# Design review: a nanobody against an Acinetobacter Arm DNA-binding domain-containing protein

The target is an Arm DNA-binding domain-containing protein from Acinetobacter.

Target sequence: MSRAINRLTALKVKNLKFDESTSNKYTDGDGLYLQINKNGSKYWRMDYTNPITKKRNTLALGVYPTIALEQARKRRDEVKLQLAEGKDPASERDSKREQAKLVVYQKVC

Starting nanobody, numbered sequentially rather than by an antibody scheme: QVQLVETGGGLVQPGGSLRLSCTASGFTLINNDITWYRQAPGKQRELVAVIIVVFGDTNYTDSVRGRFTISRDNTKNMVYLQMNSLKPEDTAVYYCNVFDSDSWGQGTQVTVSS

Folding the sequences together gives this model.
């Protein structure tokens, strides 16, 4: 069974290093990527379209290794469900099913 | 342009407490992981605490775990570092920043003198 997502492996994430010659952005799919900083730190981000404003936005999903690949994917999938419902994950809208996983307050830039 | 401003530093006796504040102009803290760093004279800047603002998850360097607490106030677009049981070795300039930024503010001086 083929997947257009889940392109990274745990081993690749562990071994990736900052490289001045690249973007240091490694896509897993559906907007999730690993960003590697100049100091070697690894950071989960998700690009998405705000379903209310229709503007592109980026959400920080965590810092590796505190948030491992599978946890980052879980957070991506939770954000995808909110987007499918027409919700902005960075908004403080009333959703009791989100409180343990996503507490959101946003100023739009 | 991202601009972060650190406040709340000062002179305190060992065992005392201070609360540092990190405020932002021109961007949304909730979309970012915010990190407190510190730099003592003659030393490299070191990570102290991080908060994943959207989820509220935190982590700490070992030397401050149990004494320092990083937190957020989303209604004020602020991140805090509560520092308890301060020790002379905590003396440093403290900075907040987004995780991958090379831009540093002035920082706020914390001095713990015996």
């Amino acid at each position: 069974m083929s997947r257009a997502i889940n392109r990274l492996t745990a081993l690749k994430v562990k071994n990736l290093k900052f490289d001045e010659s690249t973007s240091n952005k490694y896509t897993d799919g559906d907007g999730l990527y690993l960003q590697i900083n100049k100091n070697g730190s690894k950071y989960w981000r998700m690009d998405y379209t705000n379903p209310i404003t229709k503007k592109r936005n980026t959400l920080a999903l965590g810092v590796y290794p505190t948030i491992a690949l599978e946890q980052a994917r879980k957070r991506r999938d939770e954000v995808k469900l909110q987007l499918a419902e027409g919700k902005d994950p960075a908004s403080e809208r009333d959703s009791k099913r989100e409180q343990a996983k996503l507490v959101v307050y946003q100023k739009v830039c | 342009q991202v601009q972060l401003v650190e406040t709340g530093g000062g002179l305190v006796q060992p065992g005392g407490s201070l609360r540092l504040s990190c405020t932002a102009s021109g961007f949304t803290l909730i979309n970012n992981d915010i990190t407190w760093y510190r730099q003592a004279p003659g030393k490299q800047r070191e990570l102290v605490a991080v908060i994943i603002v959207v989820f509220g998850d935190t982590n700490y360097t070992d030397s401050v775990r149990g004494r320092f607490t990083i937190s957020r106030d989303n209604t004020k677009n602020m991140v805090y570092l509560q520092m308890n049981s301060l020790k002379p070795e905590d003396t440093a300039v403290y900075y907040c920043n987004v995780f991958d930024s090379d831009s540093w503010g002035q920082g706020t001086q914390v001095t713990v003198s015996s």

All structures and outcomes here are computed predictions, with no binding measurements behind them.

## 1. Asn59 to Asp

The Asn59 to Asp substitution, in the binder's CDR2, is predicted to compromise affinity for the target. It adds a negative charge with little change in shape. Neither design has a reliably modelled position on the target, so contacts cannot explain the loss.

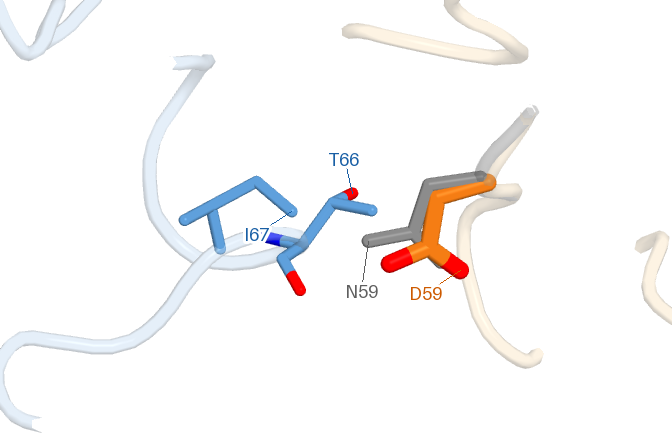
Asn59 to Asp near target Thr66 and Ile67, with the old binder laid onto the new pose (old side chain gray, new orange, target residues blue). These views use one predicted model apiece and draw its polar contacts as dashes; only those that persist from model to model count as bonds in the text.

## 2. Asp33 to Val and Phe99 to Trp

With Asp33 to Val in CDR1 and Phe99 to Trp in CDR3, affinity is estimated to be lower than that of the starting design. The pair removes a charge and enlarges an aromatic side chain, but the binder's placement remains too uncertain to interpret.

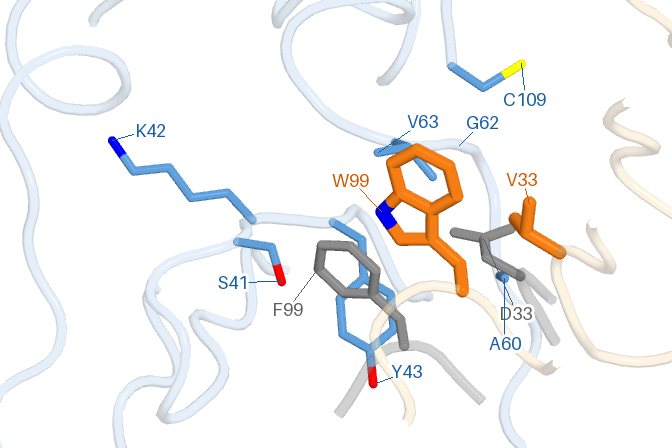
Asp33 to Val and Phe99 to Trp, with target residues including Tyr43, Ala60 and Val63.

## 3. Asp33 to Met and Asp57 to Trp

Relative to the starting design, a binder with Asp33 to Met in CDR1 and Asp57 to Trp in CDR2 is predicted to bind worse. Trading two carboxylates for large hydrophobic groups yields no convincing complex, and their effects cannot be separated.

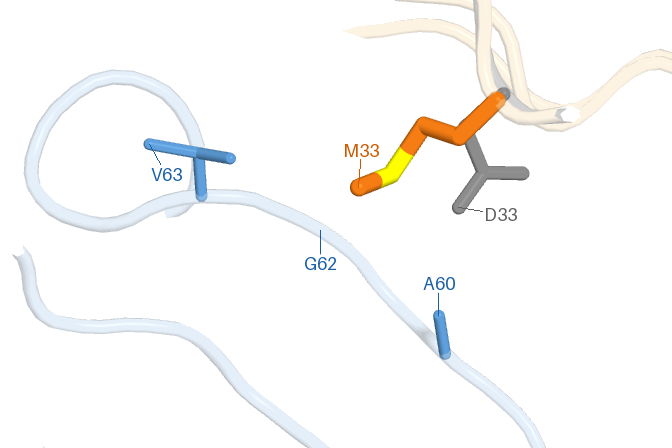
Asp33 to Met with target Ala60, Gly62 and Val63, the old binder overlaid on the new pose.

## 4. Val50 to Trp and Asp57 to Trp

After Val50 to Trp and Asp57 to Trp, predicted binding is worse than that of the starting design. Two indole rings add plenty of nonpolar surface to CDR2, yet no dependable binding mode emerges.

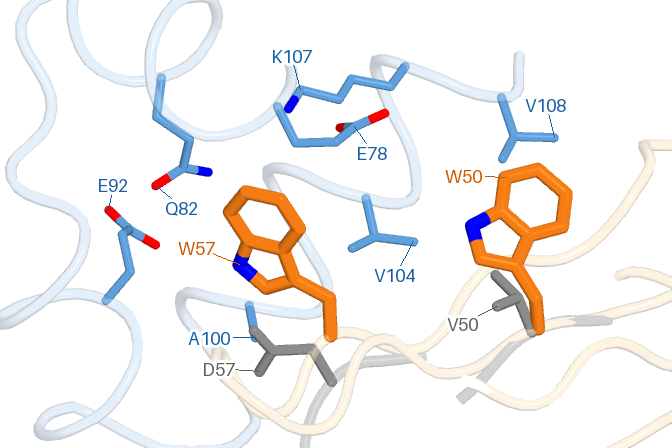
Val50 to Trp and Asp57 to Trp with target residues including Glu78, Gln82 and Val104, the old binder overlaid on the new pose.

## 5. Asn31 to Ile and Asn59 to Met

With Asn31 to Ile in CDR1 and Asn59 to Met in CDR2, the binder's modelled hold on the target is about unchanged. Replacing two amides with hydrophobic side chains leaves its orientation unresolved. The starting design remains the best design so far.

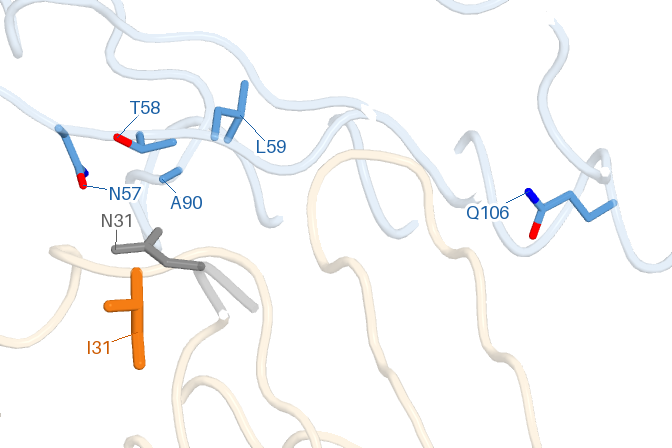
Asn31 to Ile, with target residues including Asn57, Thr58 and Leu59.

## 6. Val54 to Leu and Phe99 to Gln

For the variant with Val54 to Leu in CDR2 and Phe99 to Gln in CDR3, binding is expected to improve. A credible complex now appears, with binder Leu54 against target Leu59 and binder Gln99 against target Arg45.

Leucine's extra reach may complete a hydrophobic contact, and polar glutamine may suit the arginine's surroundings, though neither can be credited alone. Both substitutions are carried forward.

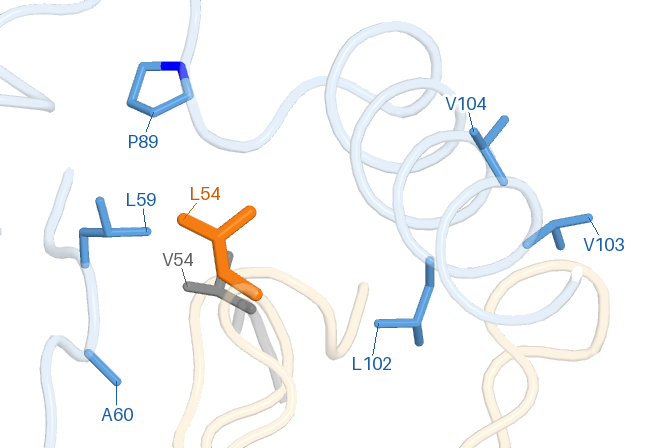
Val54 to Leu, with target residues including Leu59, Ala60 and Pro89.

## 7. Asp100 to Gly

The Asp100 to Gly substitution in CDR3 compromises predicted affinity. Binder Asp100 rests against target Asn37 and hydrogen-bonds to it, whereas glycine only grazes target Arg45. Binder Ile52 also loses contact with target Leu61, suggesting that the aspartate helps seat the binder as a whole. Asp100 stays.

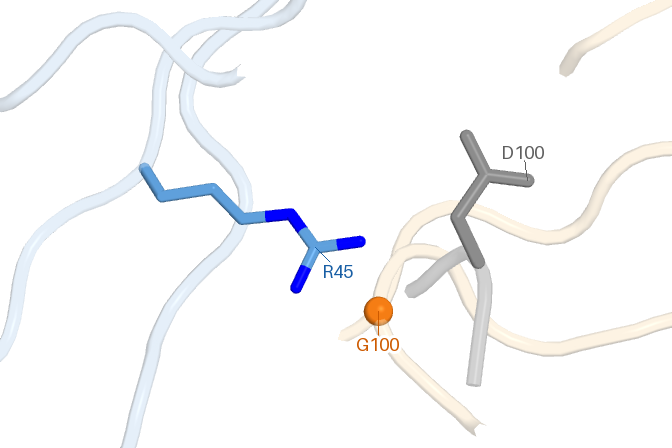
Asp100 to Gly beside target Arg45, the old binder overlaid on the new pose.

## 8. Phe55 to Leu and Asp57 to Val

With Phe55 to Leu and Asp57 to Val in CDR2, affinity is estimated to be far lower than that of the best design so far. Binder Phe55 lies against target Leu61 and Arg75, while binder Asp57 touches target Ile67 and forms a salt bridge with Arg75.

The variant can no longer be placed reliably. A plausible cause is that this helix arginine loses its aromatic neighbour and its countercharge at once.

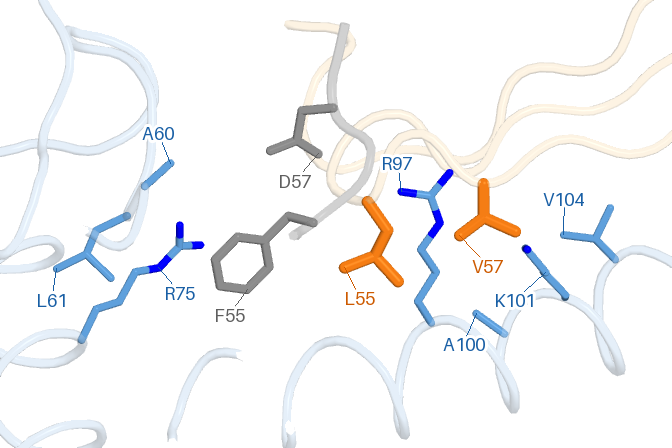
Phe55 to Leu and Asp57 to Val, with target residues including Leu61 and Arg75.

## 9. Ile52 to Leu

Relative to the best design so far, the Ile52 to Leu variant is predicted to bind far worse. In CDR2, Ile52 covers target strand residues Ala60, Leu61 and Gly62; with leucine, the complex becomes ill-defined. The two side chains are alike in size and hydrophobicity, so the fit seems to depend on isoleucine's branch close to the backbone.

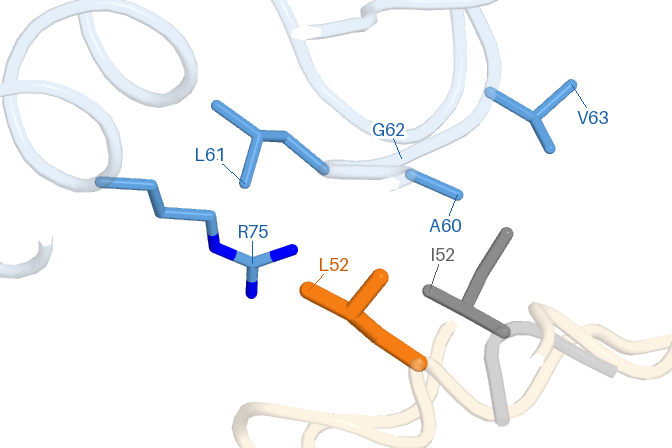
Ile52 to Leu, with target Ala60 through Val63 and Arg75.

## 10. Ile52 to Trp and Asn59 to His

After Ile52 to Trp and Asn59 to His in CDR2, computed binding is far worse than that of the best design so far. No trustworthy pose remains. Binder Asn59 only brushes target Thr66, so a bulky indole disrupting the fit of Ile52 on the strand is the likelier cause, although histidine may contribute.

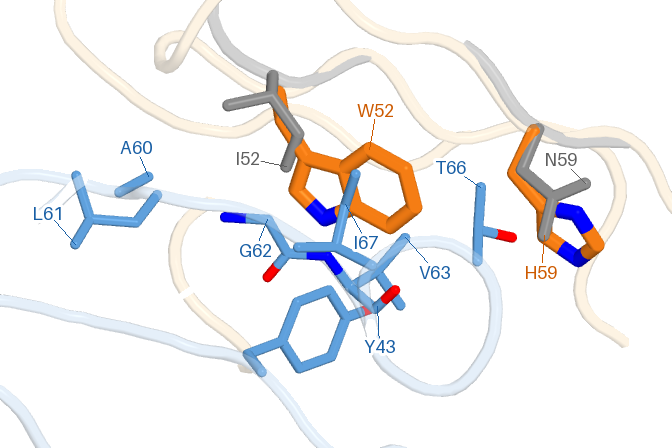
Ile52 to Trp and Asn59 to His, laid onto the earlier pose, with target residues including Ala60 through Val63 and Thr66.

## 11. Asp33 to Leu and Asp100 to His

With Asp33 to Leu in CDR1 and Asp100 to His in CDR3, the binder's hold is predicted to loosen. Binder Asp33 contacts target Tyr43 and Ala60 and forms a salt bridge with Arg45; leucine keeps only a faint contact with Ala60. His100 leans on target Tyr43, giving up the hydrogen bond to Asn37.

Binder Gln99 gains a hydrogen bond to target Arg45, apparently too little to offset these losses.

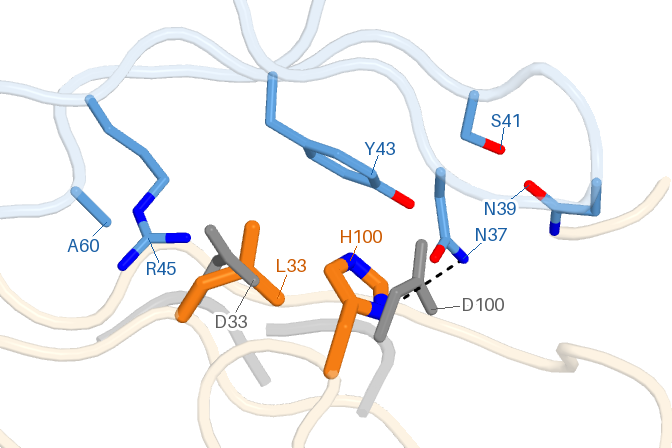
Asp33 to Leu and Asp100 to His, with target residues including Asn37, Tyr43, Arg45 and Ala60.

## 12. Asp33 to Arg and Phe55 to Gln

For the variant with Asp33 to Arg in CDR1 and Phe55 to Gln in CDR2, modelled binding deteriorates sharply. Its placement becomes uncertain. In the earlier pose, arginine would bring a like charge to target Arg45, and glutamine would remove the ring against target Leu61 and Arg75. Either could be responsible. The trial 6 variant remains the best design so far.

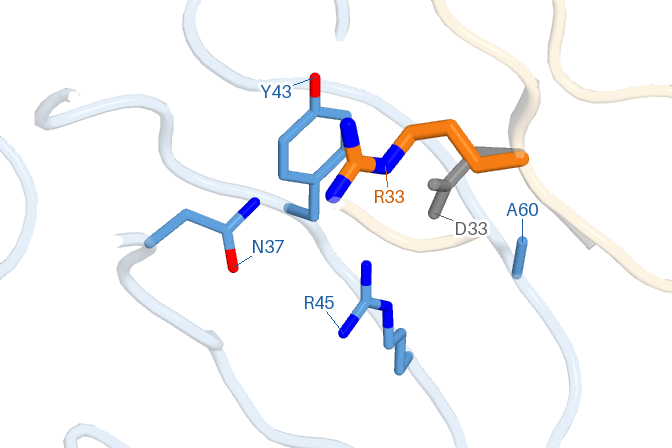
Asp33 to Arg, laid onto the earlier pose, with target Asn37, Tyr43, Arg45 and Ala60.

## 13. Asp33 to Glu

The Asp33 to Glu substitution in CDR1 is predicted to boost affinity. Glutamate keeps the salt bridge to target Arg45 and the contacts with Tyr43 and Ala60. The unchanged partners do not explain the gain, though the extra methylene may let the charges meet at a better angle. Glu33 is carried forward.

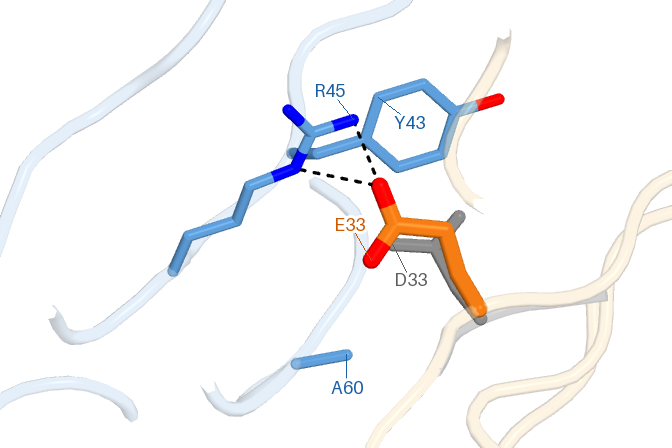
Asp33 to Glu, with target Tyr43, Arg45 and Ala60.

## 14. Asn31 to Gly and Ile34 to Met

After Asn31 to Gly and Ile34 to Met in CDR1, predicted binding is better than that of the best design so far. Binder Asn31 hydrogen-bonds to target Asn57 and the Thr58 backbone, and touches Ala90. Glycine gives these up, retaining only a backbone-to-backbone hydrogen bond with target Ala60. Neither residue at binder position 34 contacts the target consistently.

The contacts therefore do not account for the gain. Glycine may ease the backbone pairing, or methionine may adjust the loop's support. Both are carried forward.

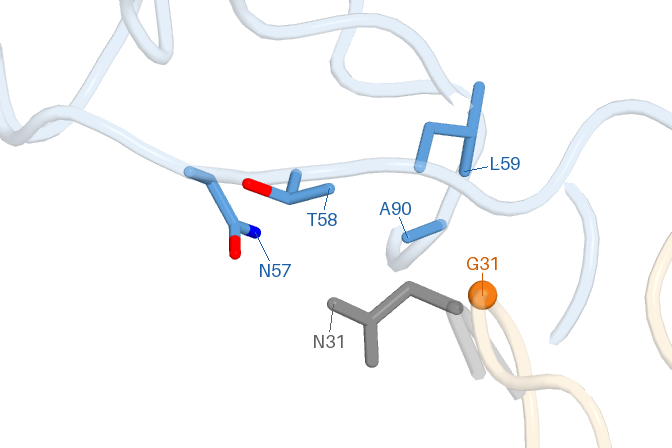
Asn31 to Gly, with target Asn57, Thr58, Leu59 and Ala90.

## 15. Ile30 to Met

With Ile30 to Met in CDR1, the binder's hold is expected to be essentially unchanged. Methionine keeps isoleucine's contact with target Ala90 and also reaches Ser95, while binder Val50 loses contact with target Val63. These changes may cancel out, and Ile30 stays.

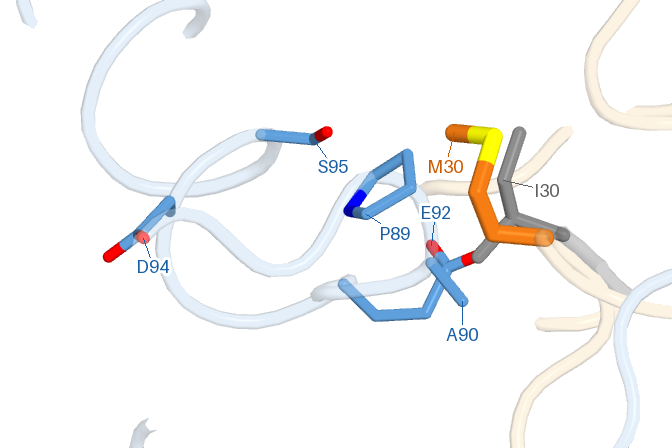
Ile30 to Met, with target residues including Pro89, Ala90 and Ser95.

## 16. Ile52 to Leu

For Ile52 to Leu, now made alongside Gly31, Glu33 and Met34, binding is predicted to deteriorate severely. Here isoleucine spans target Ala60 through Val63, and leucine again leaves the binder without a clear placement. Agreement with trial 9 supports a need for a particular shape at this CDR2 position.

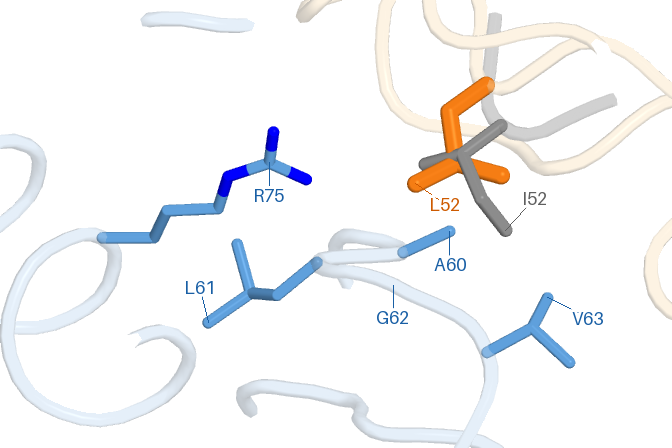
Ile52 to Leu, shown with target Ala60, Leu61, Gly62, Val63 and Arg75.

## 17. Gly31 to Phe

The Gly31 to Phe substitution in CDR1 greatly compromises predicted affinity. The backbone hydrogen bond to target Ala60 survives, and the ring meets target Leu59. Binder Asn59 also gains a hydrogen bond to target Thr66, and binder Asp100 a contact with target Tyr43.

These added contacts do not explain the loss; accommodating the ring may strain the loop or shift the binder. Gly31 stays.

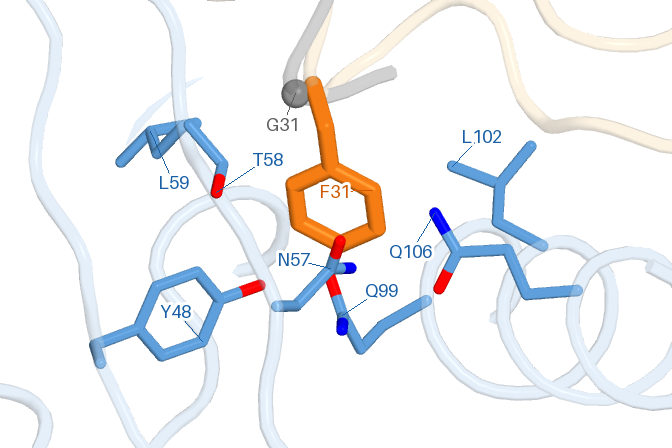
Gly31 to Phe, with target residues including Asn57, Thr58 and Leu59.

## The resulting design

The best design overall comes from trial 14 and carries Asn31 to Gly, Asp33 to Glu, Ile34 to Met, Val54 to Leu and Phe99 to Gln. It is predicted to bind far better than the starting design, with moderate confidence in the modelled interface.

Final sequence: QVQLVETGGGLVQPGGSLRLSCTASGFTLIGNEMTWYRQAPGKQRELVAVIIVLFGDTNYTDSVRGRFTISRDNTKNMVYLQMNSLKPEDTAVYYCNVQDSDSWGQGTQVTVSS

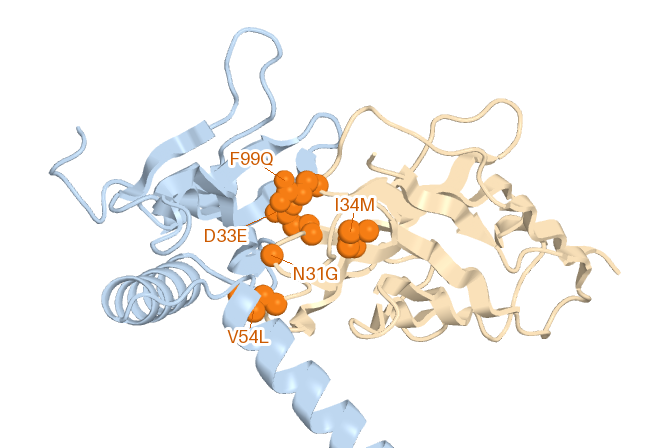
The whole final complex, with the target pale blue, the binder pale orange and the side chains that differ from the start as orange spheres.

## What this target wants from a binder

The predictions favor a closely fitted hydrophobic CDR2 over the target strand from Leu59 to Val63, supplied by binder Val50, Ile52, Leu54 and Phe55. Isoleucine at position 52 has the strongest support. Binder Gly31 pairs with the same strand through its backbone, and neighbouring Ile30 meets target Ala90, where methionine does about as well.

Around this patch they favor acidic binder residues: Glu33 for target Arg45, Asp57 for target Arg75 and Asp100 for target Asn37. Single substitutions support glutamate over aspartate at 33 and aspartate over glycine at 100. The evidence for Met34, Leu54, Phe55, Asp57 and Gln99 comes only from paired changes, and the hydrogen bond from framework Tyr37 to target Asn39 is untested.

The predictions argue against leucine, and probably tryptophan, at binder position 52, against phenylalanine at 31, and against removing the Phe55 ring or the acidic groups. They also caution against counting on added hydrophobic bulk or extra contacts, since shape and charge pairing appear to matter more.